# Shaping a nanobody against a DUF3052 protein

The target, a DUF3052 domain-containing protein from a Flavobacteriaceae bacterium: MTKRSSTTPLYKKLGITNDSNILVLNSPKSYIDFFSDFPVNVNIHITENRRQFEFIHVFVQTTEELEMFFKIAKKSLNNKGLLWISWPKKTSKIVSELDKFMILKYGLANGLVDTKVVSVDENWSGHKFVVRLCDRG

The starting nanobody: QVKLQESGGGLVQPGESLTLSCAVSVRVSDFKYAGWYRQAPGKQREMVASIFSSGFAIYLDSVKGRFTVSRDNTKNTVKLQMNSLKPEDTAIYYCNAGSGTGSDNEEYWGQGTQVTVSS

The predicted pose of the binder on its target:
């Protein structure tokens, strides 16, 4: 039996919707370049500016970057928003001490609840977090 | 077979300190991470502190600055120094360690040690 990879577009896996404003921090390349298909009328912000976002995607390679960009992302995250944290896969050329357990435990320790992990591309994994309901969100 | 055994729990007054110790039956350096969880009556288990093989430590926000997790690779122990204890720190504390290998993480737990901070 031959299995095929999922055909679900990456933007659907991540939860990016039409007519939205998203925050993308520290992306290794133009964010659009990760996608073969992308929603219409999406405004991609690459710096925070006091507004709250329903979708934030952060890319990190070191524990220092994780701490720095997580702080920014958490301040900017709407109570109903999605936070994706991406780190390099072990199979990528990017040398990194980060792994999925470190990312998971970091989010949990800082008031978030994890939901799933996806492959963003051949070099990057992503971990989805949402605000914990104990914050009444 | 890997075994984790906690010790050092007890009854203390607010503001006092305790040191929890977790003896590991194999080399503690074989784990990607090790640390401590706690569970108070009627609450879900929560991570208190974890330390990774790199030395990076992660703490629950409410214990930052009061608790310190460490590993002693020579003695094969994981320790939690708990200072300035508060009644809300009352819980069963569990030692936890994981190998982080493959697609399945082999994760191990101790049986727990009670910490009670009088109110």
């Amino acid at each position: 039996m031959t299995k095929r990879s999922s055909t679900t577009p990456l933007y659907k896996k991540l939860g990016i919707t039409n007519d939205s404003n998203i925050l993308v921090l520290n992306s290794p390349k133009s964010y659009i370049d990760f996608f073969s298909d992308f929603p219409v009328n999406v405004n991609i912000h690459i710096t925070e500016n006091r507004r709250q976002f329903e979708f934030i995607h952060v890319f990190v390679q070191t524990t220092e970057e994780l701490e720095m960009f997580f702080k920014i992302a958490k301040k900017s995250l709407n109570n109903k928003g999605l936070l994706w944290i991406s780190w390099p896969k072990k199979t990528s050329k990017i040398v990194s001490e980060l792994d999925k357990f470190m990312i998971l435990k970091y989010g949990l320790a800082n008031g978030l609840v994890d939901t799933k992990v996806v492959s963003v591309d051949e070099n990057w994994s992503g971990h989805k977090f949402v605000v914990r309901l104990c914050d009444r969100g | 077979q890997v075994k984790l055994q906690e010790s050092g729990g007890g009854l203390v007054q607010p503001g006092e300190s305790l040191t929890l110790s977790c003896a590991v039956s194999v080399r503690v350096s074989d784990f990607k991470y090790a640390g401590w969880y706690r569970q108070a009556p009627g609450k879900q288990r929560e991570m208190v502190a974890s330390i990774f093989s790199s030395g990076f430590a992660i703490y629950l926000d409410s214990v930052k600055g009061r608790f310190t997790v460490s590993r002693d690779n020579t003695k094969n122990t994981v320790k939690l120094q708990m200072n300035s204890l508060k009644p809300e720190d009352t819980a069963i504390y569990y030692c936890n360690a994981g190998s982080g290998t493959g697609s399945d993480n082999e994760e191990y737990w101790g049986q727990g040690t009670q910490v009670t901070v009088s109110s």

The target site spans helical stretches at Thr63–Glu67 and Lys100–Asn110, plus nearby loops. The nanobody's binding loops are CDR1, CDR2 and CDR3, and numbering is sequential along each chain, not by an antibody scheme. All structures and binding effects here come from computation, not measurement.

## Round 1

Is the nanobody with proline in place of Ser50 and phenylalanine in place of Gly100 predicted to bind more strongly? No, it appears comparable.

The original residues only graze target Lys105 and Phe101. The variant docks differently, with Pro50 against target Met68 and Phe100 against target Glu67, Met68 and Lys71. The starting design remains the running best.

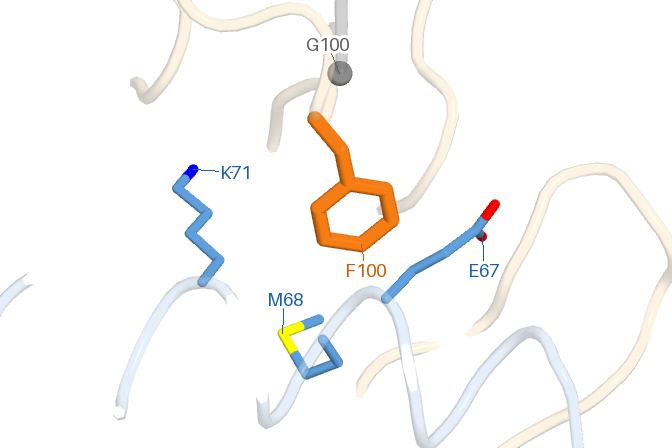
Phenylalanine (orange) replaces Gly100 (gray) near target Glu67, Met68 and Lys71 (blue), with the old binder overlaid on the new pose. Here and below, any dashes link polar atoms that lie close in one sampled model; the description keeps to bonds found in a majority of the models.

## Round 2

Are alanine in place of Lys32 and glycine in place of Asn105 expected to increase affinity? No, a decrease is expected.

Lys32 forms a salt bridge with target Asp99, and Asn105 rests against target Phe101. Without these side chains, no reliable binding arrangement emerges. Either loss could be responsible.

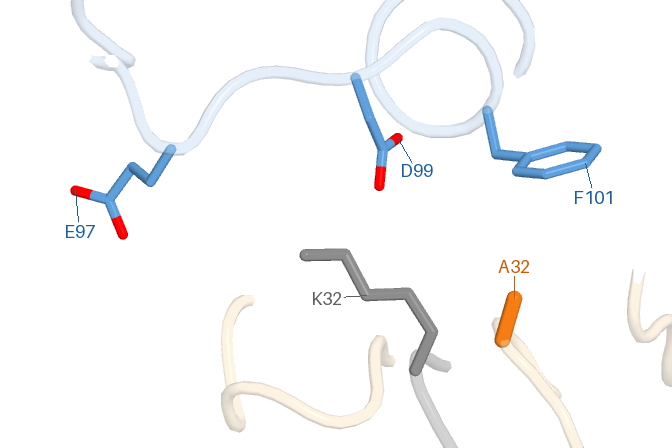
Alanine replaces Lys32, shown with target Glu97, Asp99 and Phe101.

## Round 3

Is phenylalanine in place of Tyr33 bad news for predicted binding? No, it is good news, and the replacement is kept.

Both rings pack from CDR1 against target Phe101 and Lys105. Dropping the hydroxyl may suit the nonpolar surface of an aromatic ring and a lysine's carbon chain. Elsewhere, binder Asp61 gains a backbone-to-backbone hydrogen bond with target Ala109, while binder Asn105 stops packing against target Phe101.

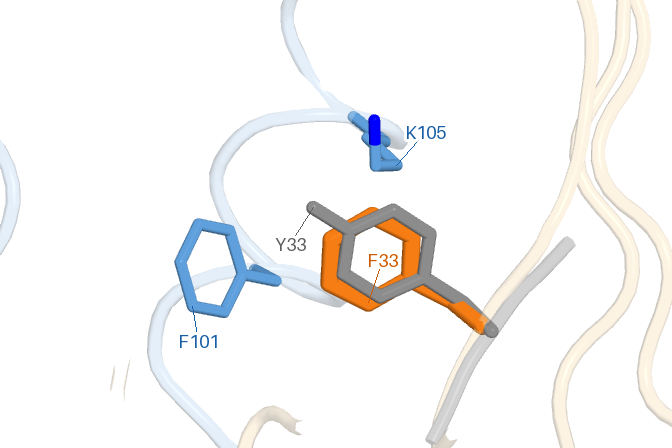
Phenylalanine replaces Tyr33 beside target Phe101 and Lys105.

## Round 4

Which is predicted to bind more tightly, the running best or a variant with tyrosine in place of Phe33 and aspartate in place of Asn105? The running best, by far.

The variant cannot be placed confidently on the target. Restoring the hydroxyl beside target Phe101 and Lys105 probably hurts, but the new charge at binder position 105 may also contribute.

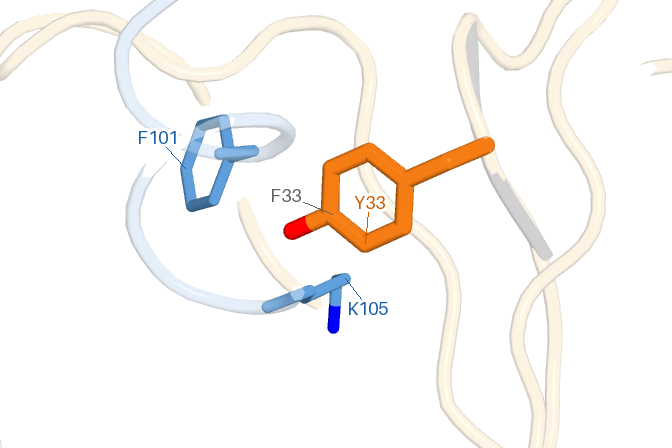
Tyrosine replaces Phe33 near target Phe101 and Lys105, with the variant overlaid on the earlier pose.

## Round 5

Is the variant with tryptophan in place of Phe56 and aspartate in place of Asn105 predicted to bind more strongly? Yes, and both replacements carry forward.

In CDR2, the larger Trp56 keeps contact with target Thr63, Glu67, Met102 and Tyr106, reaches Leu66, and hydrogen-bonds to Glu67, as phenylalanine's ring cannot. In CDR3, Asp105 turns glancing contacts into a salt bridge with target Lys100 and packing against Phe101. Binder Glu107 also pairs with target Lys105. Either replacement could supply the gain.

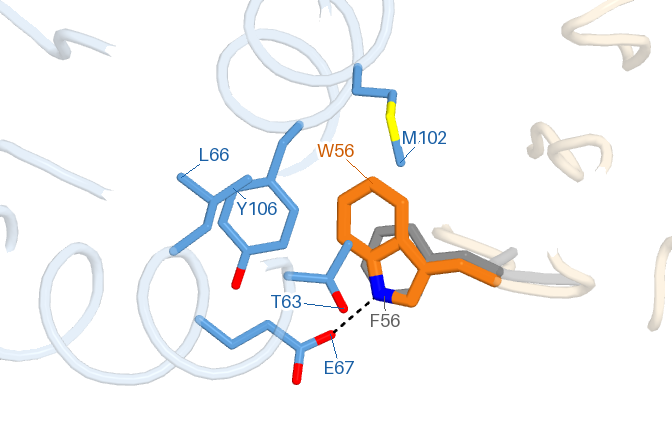
Tryptophan replaces Phe56 among target Thr63, Leu66, Glu67, Met102 and Tyr106.

## Round 6

Are tyrosine in place of Phe52 and glutamine in place of Gly102 expected to raise affinity? No, it is expected to fall.

Phe52 lies against target Phe101, Met102 and Lys105. Tyrosine hydrogen-bonds to the backbone of the first two but packs only against Met102, possibly a poor trade. Binder position 102 makes no lasting contact either way, though its influence cannot be excluded.

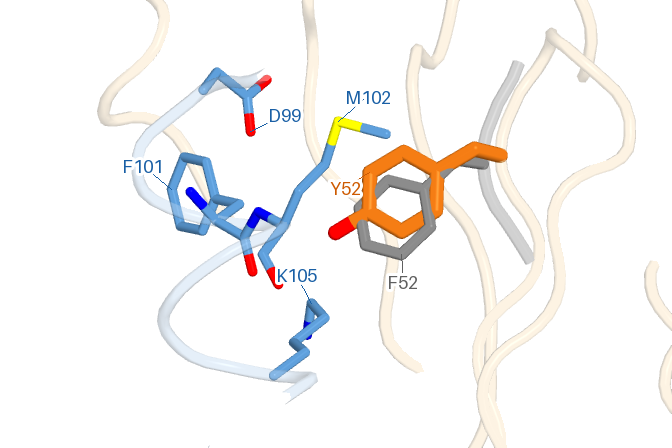
Tyrosine replaces Phe52 near target Asp99, Phe101, Met102 and Lys105.

## Round 7

Are valine in place of Asn96 and alanine in place of Ser103 bad news for modelled binding? Yes, very bad news.

Valine cannot make Asn96's hydrogen bond to target Lys105, while binder position 103 has no stable contact in either form. Other interactions disappear too, including the salt bridge from Asp105 to target Lys100. Asn96 may help hold the surrounding interface together.

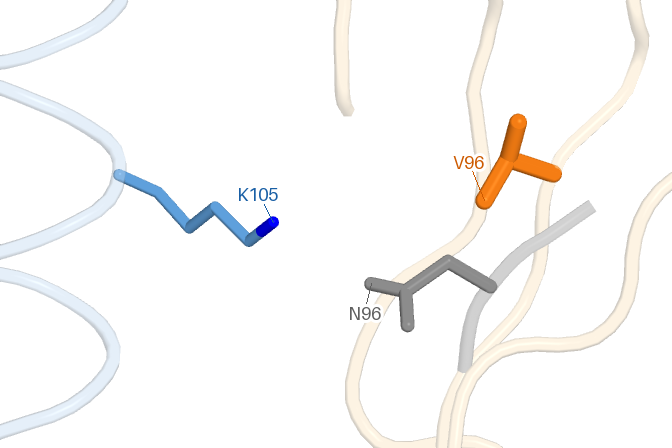
Valine replaces Asn96 near target Lys105.

## Round 8

Which binds more tightly in the model, the running best or the variant with arginine in place of Thr101? Neither; they look equivalent.

This CDR3 position has no steady hold on the target with either residue, so the added charge apparently finds no partner. Threonine stays.

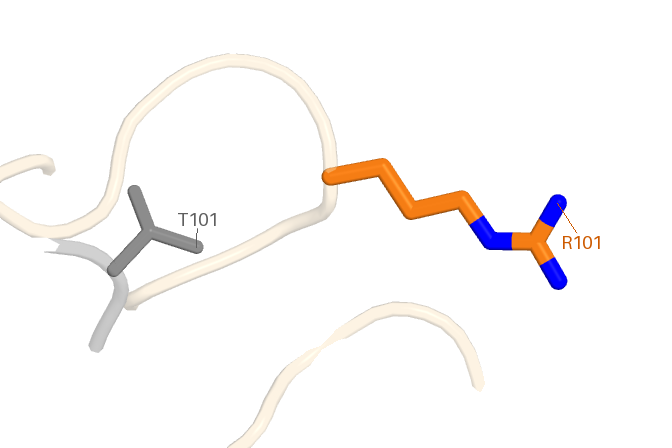
Arginine replaces Thr101, with the old binder overlaid on the new pose and no target residue close enough to draw.

## Round 9

Is tyrosine in place of Ser54 predicted to strengthen binding? No, binding appears weaker.

Ser54 merely brushes target Glu97. Tyrosine reaches target Met102, but its CDR2 neighbor Phe52 loses its packing against target Lys105. The extra bulk may disturb a more useful contact than it creates.

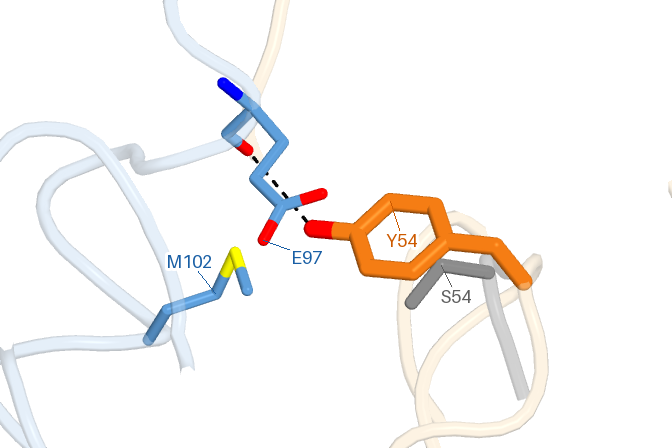
Tyrosine replaces Ser54 near target Glu97 and Met102.

## Round 10

Are tryptophan in place of Ser50 and aspartate in place of Asn96 expected to increase affinity? No, a large decrease is expected.

Unlike the small serine, Trp50 presses against target Lys105 and Ala109. Asp96 swaps a hydrogen bond to that lysine for a salt bridge. These seemingly favorable contacts do not explain the decline.

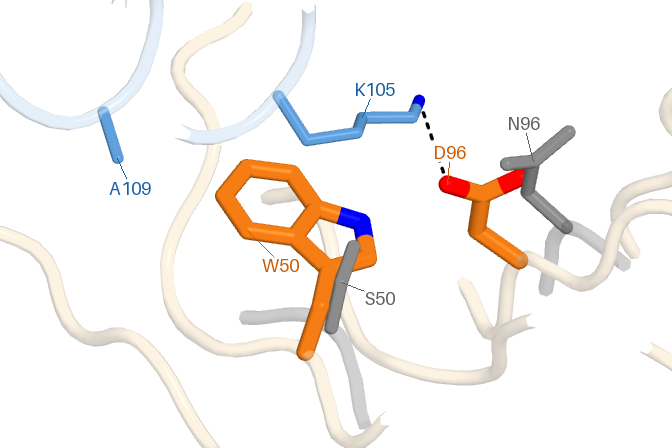
Tryptophan replaces Ser50 and aspartate replaces Asn96, near target Lys105 and Ala109.

## Round 11

Is isoleucine in place of Val28 bad news for predicted binding? It is neither good nor bad.

Neither hydrophobic side chain engages the target consistently from this CDR1 position, which may explain why the extra carbon matters little. Valine stays.

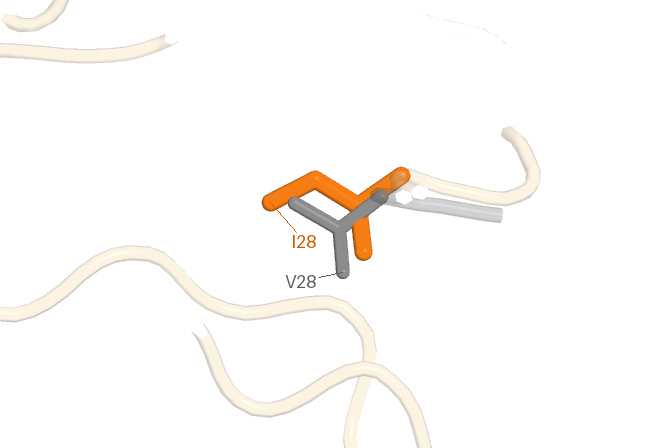
Isoleucine replaces Val28, with no target residue close enough to draw.

## Round 12

Which is predicted to bind more tightly, the running best or a variant with phenylalanine in place of Lys32 and methionine in place of Ile58? The running best, by a wide margin.

Phe32 touches target Asp99 and Met102 but cannot form lysine's salt bridge. Met58 keeps isoleucine's partners, target Lys105 and Tyr106. As in round 2, the lost charge pair is a plausible but unisolated cause.

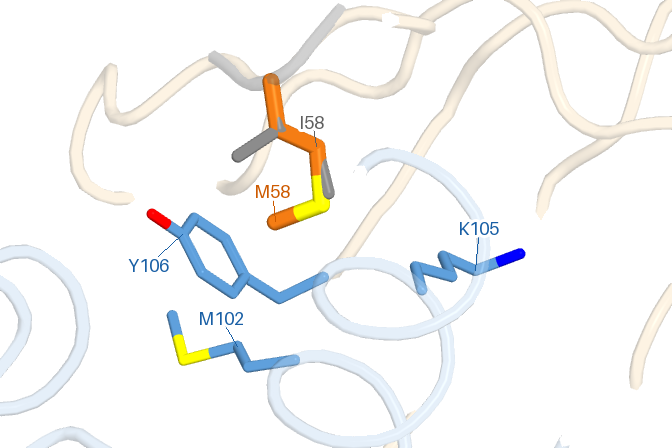
Methionine replaces Ile58 near target Met102, Lys105 and Tyr106.

## Round 13

Is the variant with aspartate in place of Gly102 predicted to bind more strongly? No, it appears comparable.

Glycine has no regular partner, and aspartate only skims target Trp87, Lys89, Lys90 and Lys100. Despite the nearby positive charges, no salt bridge forms. Glycine stays.

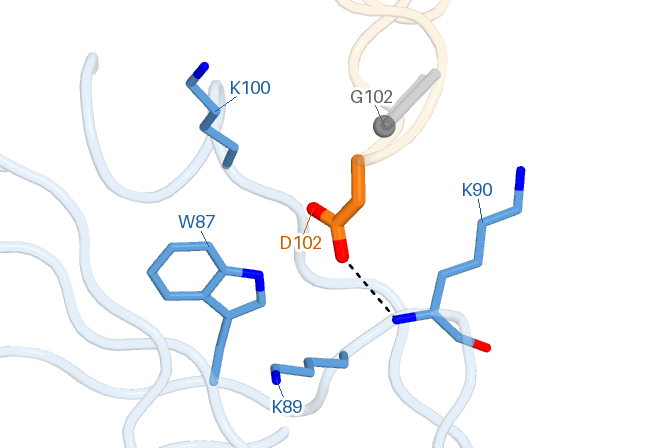
Aspartate replaces Gly102 near target Trp87, Lys89, Lys90 and Lys100.

## Round 14

Are valine in place of Ile58 and leucine in place of Gly100 expected to increase affinity? Yes, an increase is expected, and both are kept.

The shorter Val58 retains target Lys105 and trades Tyr106 for Ala109. Binder Met47 reaches target Leu108, while Trp56 loses packing against target Glu67. Leu100 makes no lasting contact but might restrict CDR3's flexibility. Better fit and loop shape are both possible explanations.

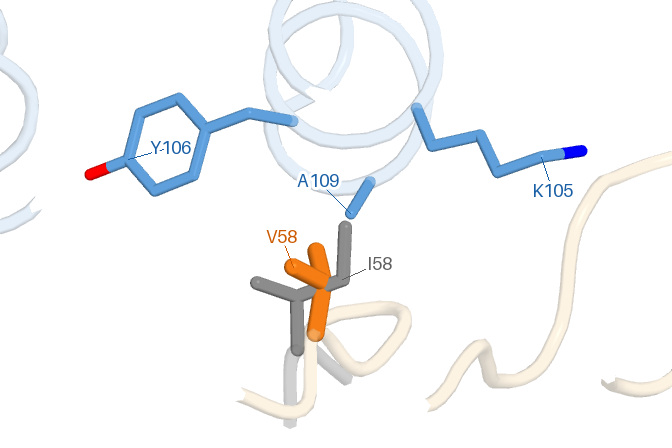
Valine replaces Ile58 near target Lys105, Tyr106 and Ala109.

## Round 15

Is proline in place of Ser99 bad news for modelled binding? No, it makes little difference.

Proline settles against target Phe101, which serine hardly reaches, and binder Lys32 adds contact with target Met102. The extra packing brings no evident benefit, so serine stays.

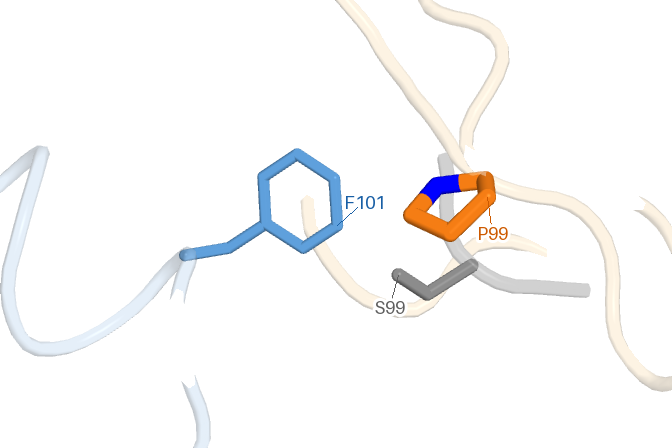
Proline replaces Ser99 beside target Phe101.

## Round 16

Which binds more tightly in the model, the running best or a variant with tyrosine in place of Phe33 and methionine in place of Phe52? The running best, by far.

Both positions keep their partners, yet Trp56 loses its hydrogen bond to target Glu67, and binder Glu107 loses its hold on target Phe101 and Lys105. The restored hydroxyl, the more flexible methionine, or both may unsettle the interface.

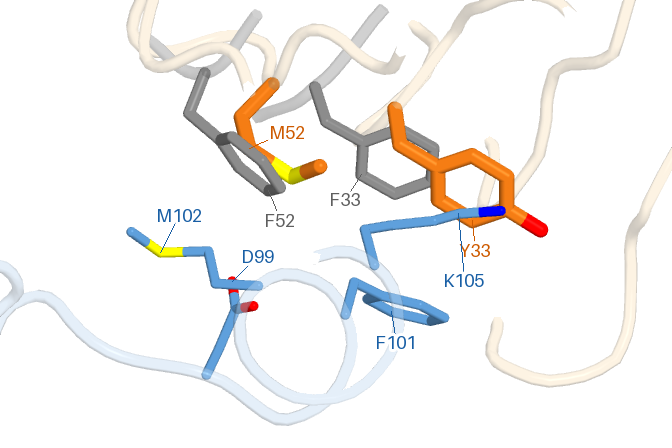
Methionine replaces Phe52 and tyrosine replaces Phe33, near target Asp99, Phe101, Met102 and Lys105.

## Round 17

Are leucine in place of Phe52 and serine in place of Val58 predicted to strengthen binding? No, it appears much weaker.

The original pair covers target Phe101, Met102, Lys105 and Ala109. Smaller side chains, one now polar, may offer too little hydrophobic surface, though the variant's placement is too uncertain to assign contacts.

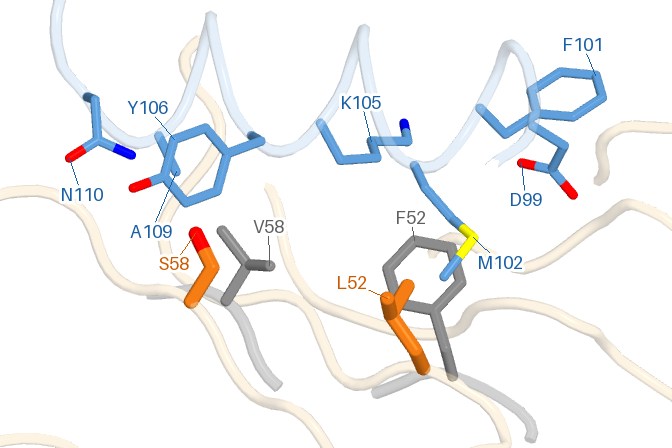
Leucine replaces Phe52 and serine replaces Val58, shown with target residues including Phe101, Met102, Lys105 and Ala109.

## Round 18

Are valine in place of Tyr59 and tryptophan in place of Glu107 expected to increase affinity? No, little change is expected, and neither is kept.

Binder position 59 grazes target Ala109 either way. Trp107 gives up the salt bridge to target Lys105 but packs against it, Phe101 and Leu104, while binder Ser50 gains a hydrogen bond to that lysine. Gains and losses may cancel.

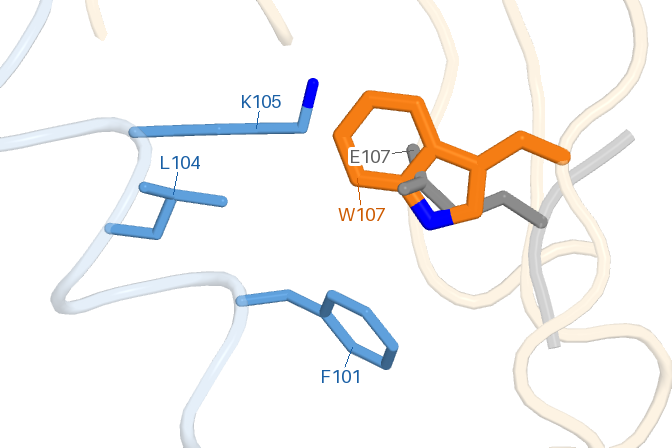
Tryptophan replaces Glu107 beside target Phe101, Leu104 and Lys105.

## The resulting design

The best design overall comes from round 14: QVKLQESGGGLVQPGESLTLSCAVSVRVSDFKFAGWYRQAPGKQREMVASIFSSGWAVYLDSVKGRFTVSRDNTKNTVKLQMNSLKPEDTAIYYCNAGSLTGSDDEEYWGQGTQVTVSS

It carries the replacements Phe33, Trp56, Val58, Leu100 and Asp105, and is predicted to bind far better than the start, with a confidently modelled interface.

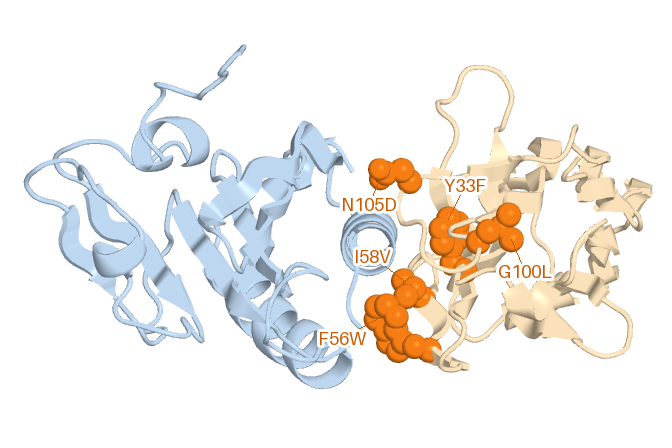
The final complex shows the target in pale blue, the binder in pale orange and the changed side chains as orange spheres.

## What this target wants

The predictions favor hydrophobic cover over target Phe101, Met102, Lys105 and Ala109. The binder supplies it through phenylalanines at 33 and 52, a compact valine at 58 and framework Met47, while a large tryptophan at 56 extends to target Leu66 and Glu67. Among the retained replacements, only Phe33 shows its benefit in isolation.

Around this patch, the favored design pairs opposite charges: Lys32 with target Asp99, Asp105 with target Lys100, and Glu107 with target Lys105, although tryptophan appears tolerable at 107. Binder Tyr37 and Asn96 hydrogen-bond to target Lys105, and the backbone of binder Asp61 meets that of target Ala109.

The predictions argue against tyrosine at binder position 33 or 54. They also disfavor every variant that replaces the binder's Lys32, Phe52 or Asn96, though each of those includes a second replacement. Extra contacts alone do not ensure better predicted binding.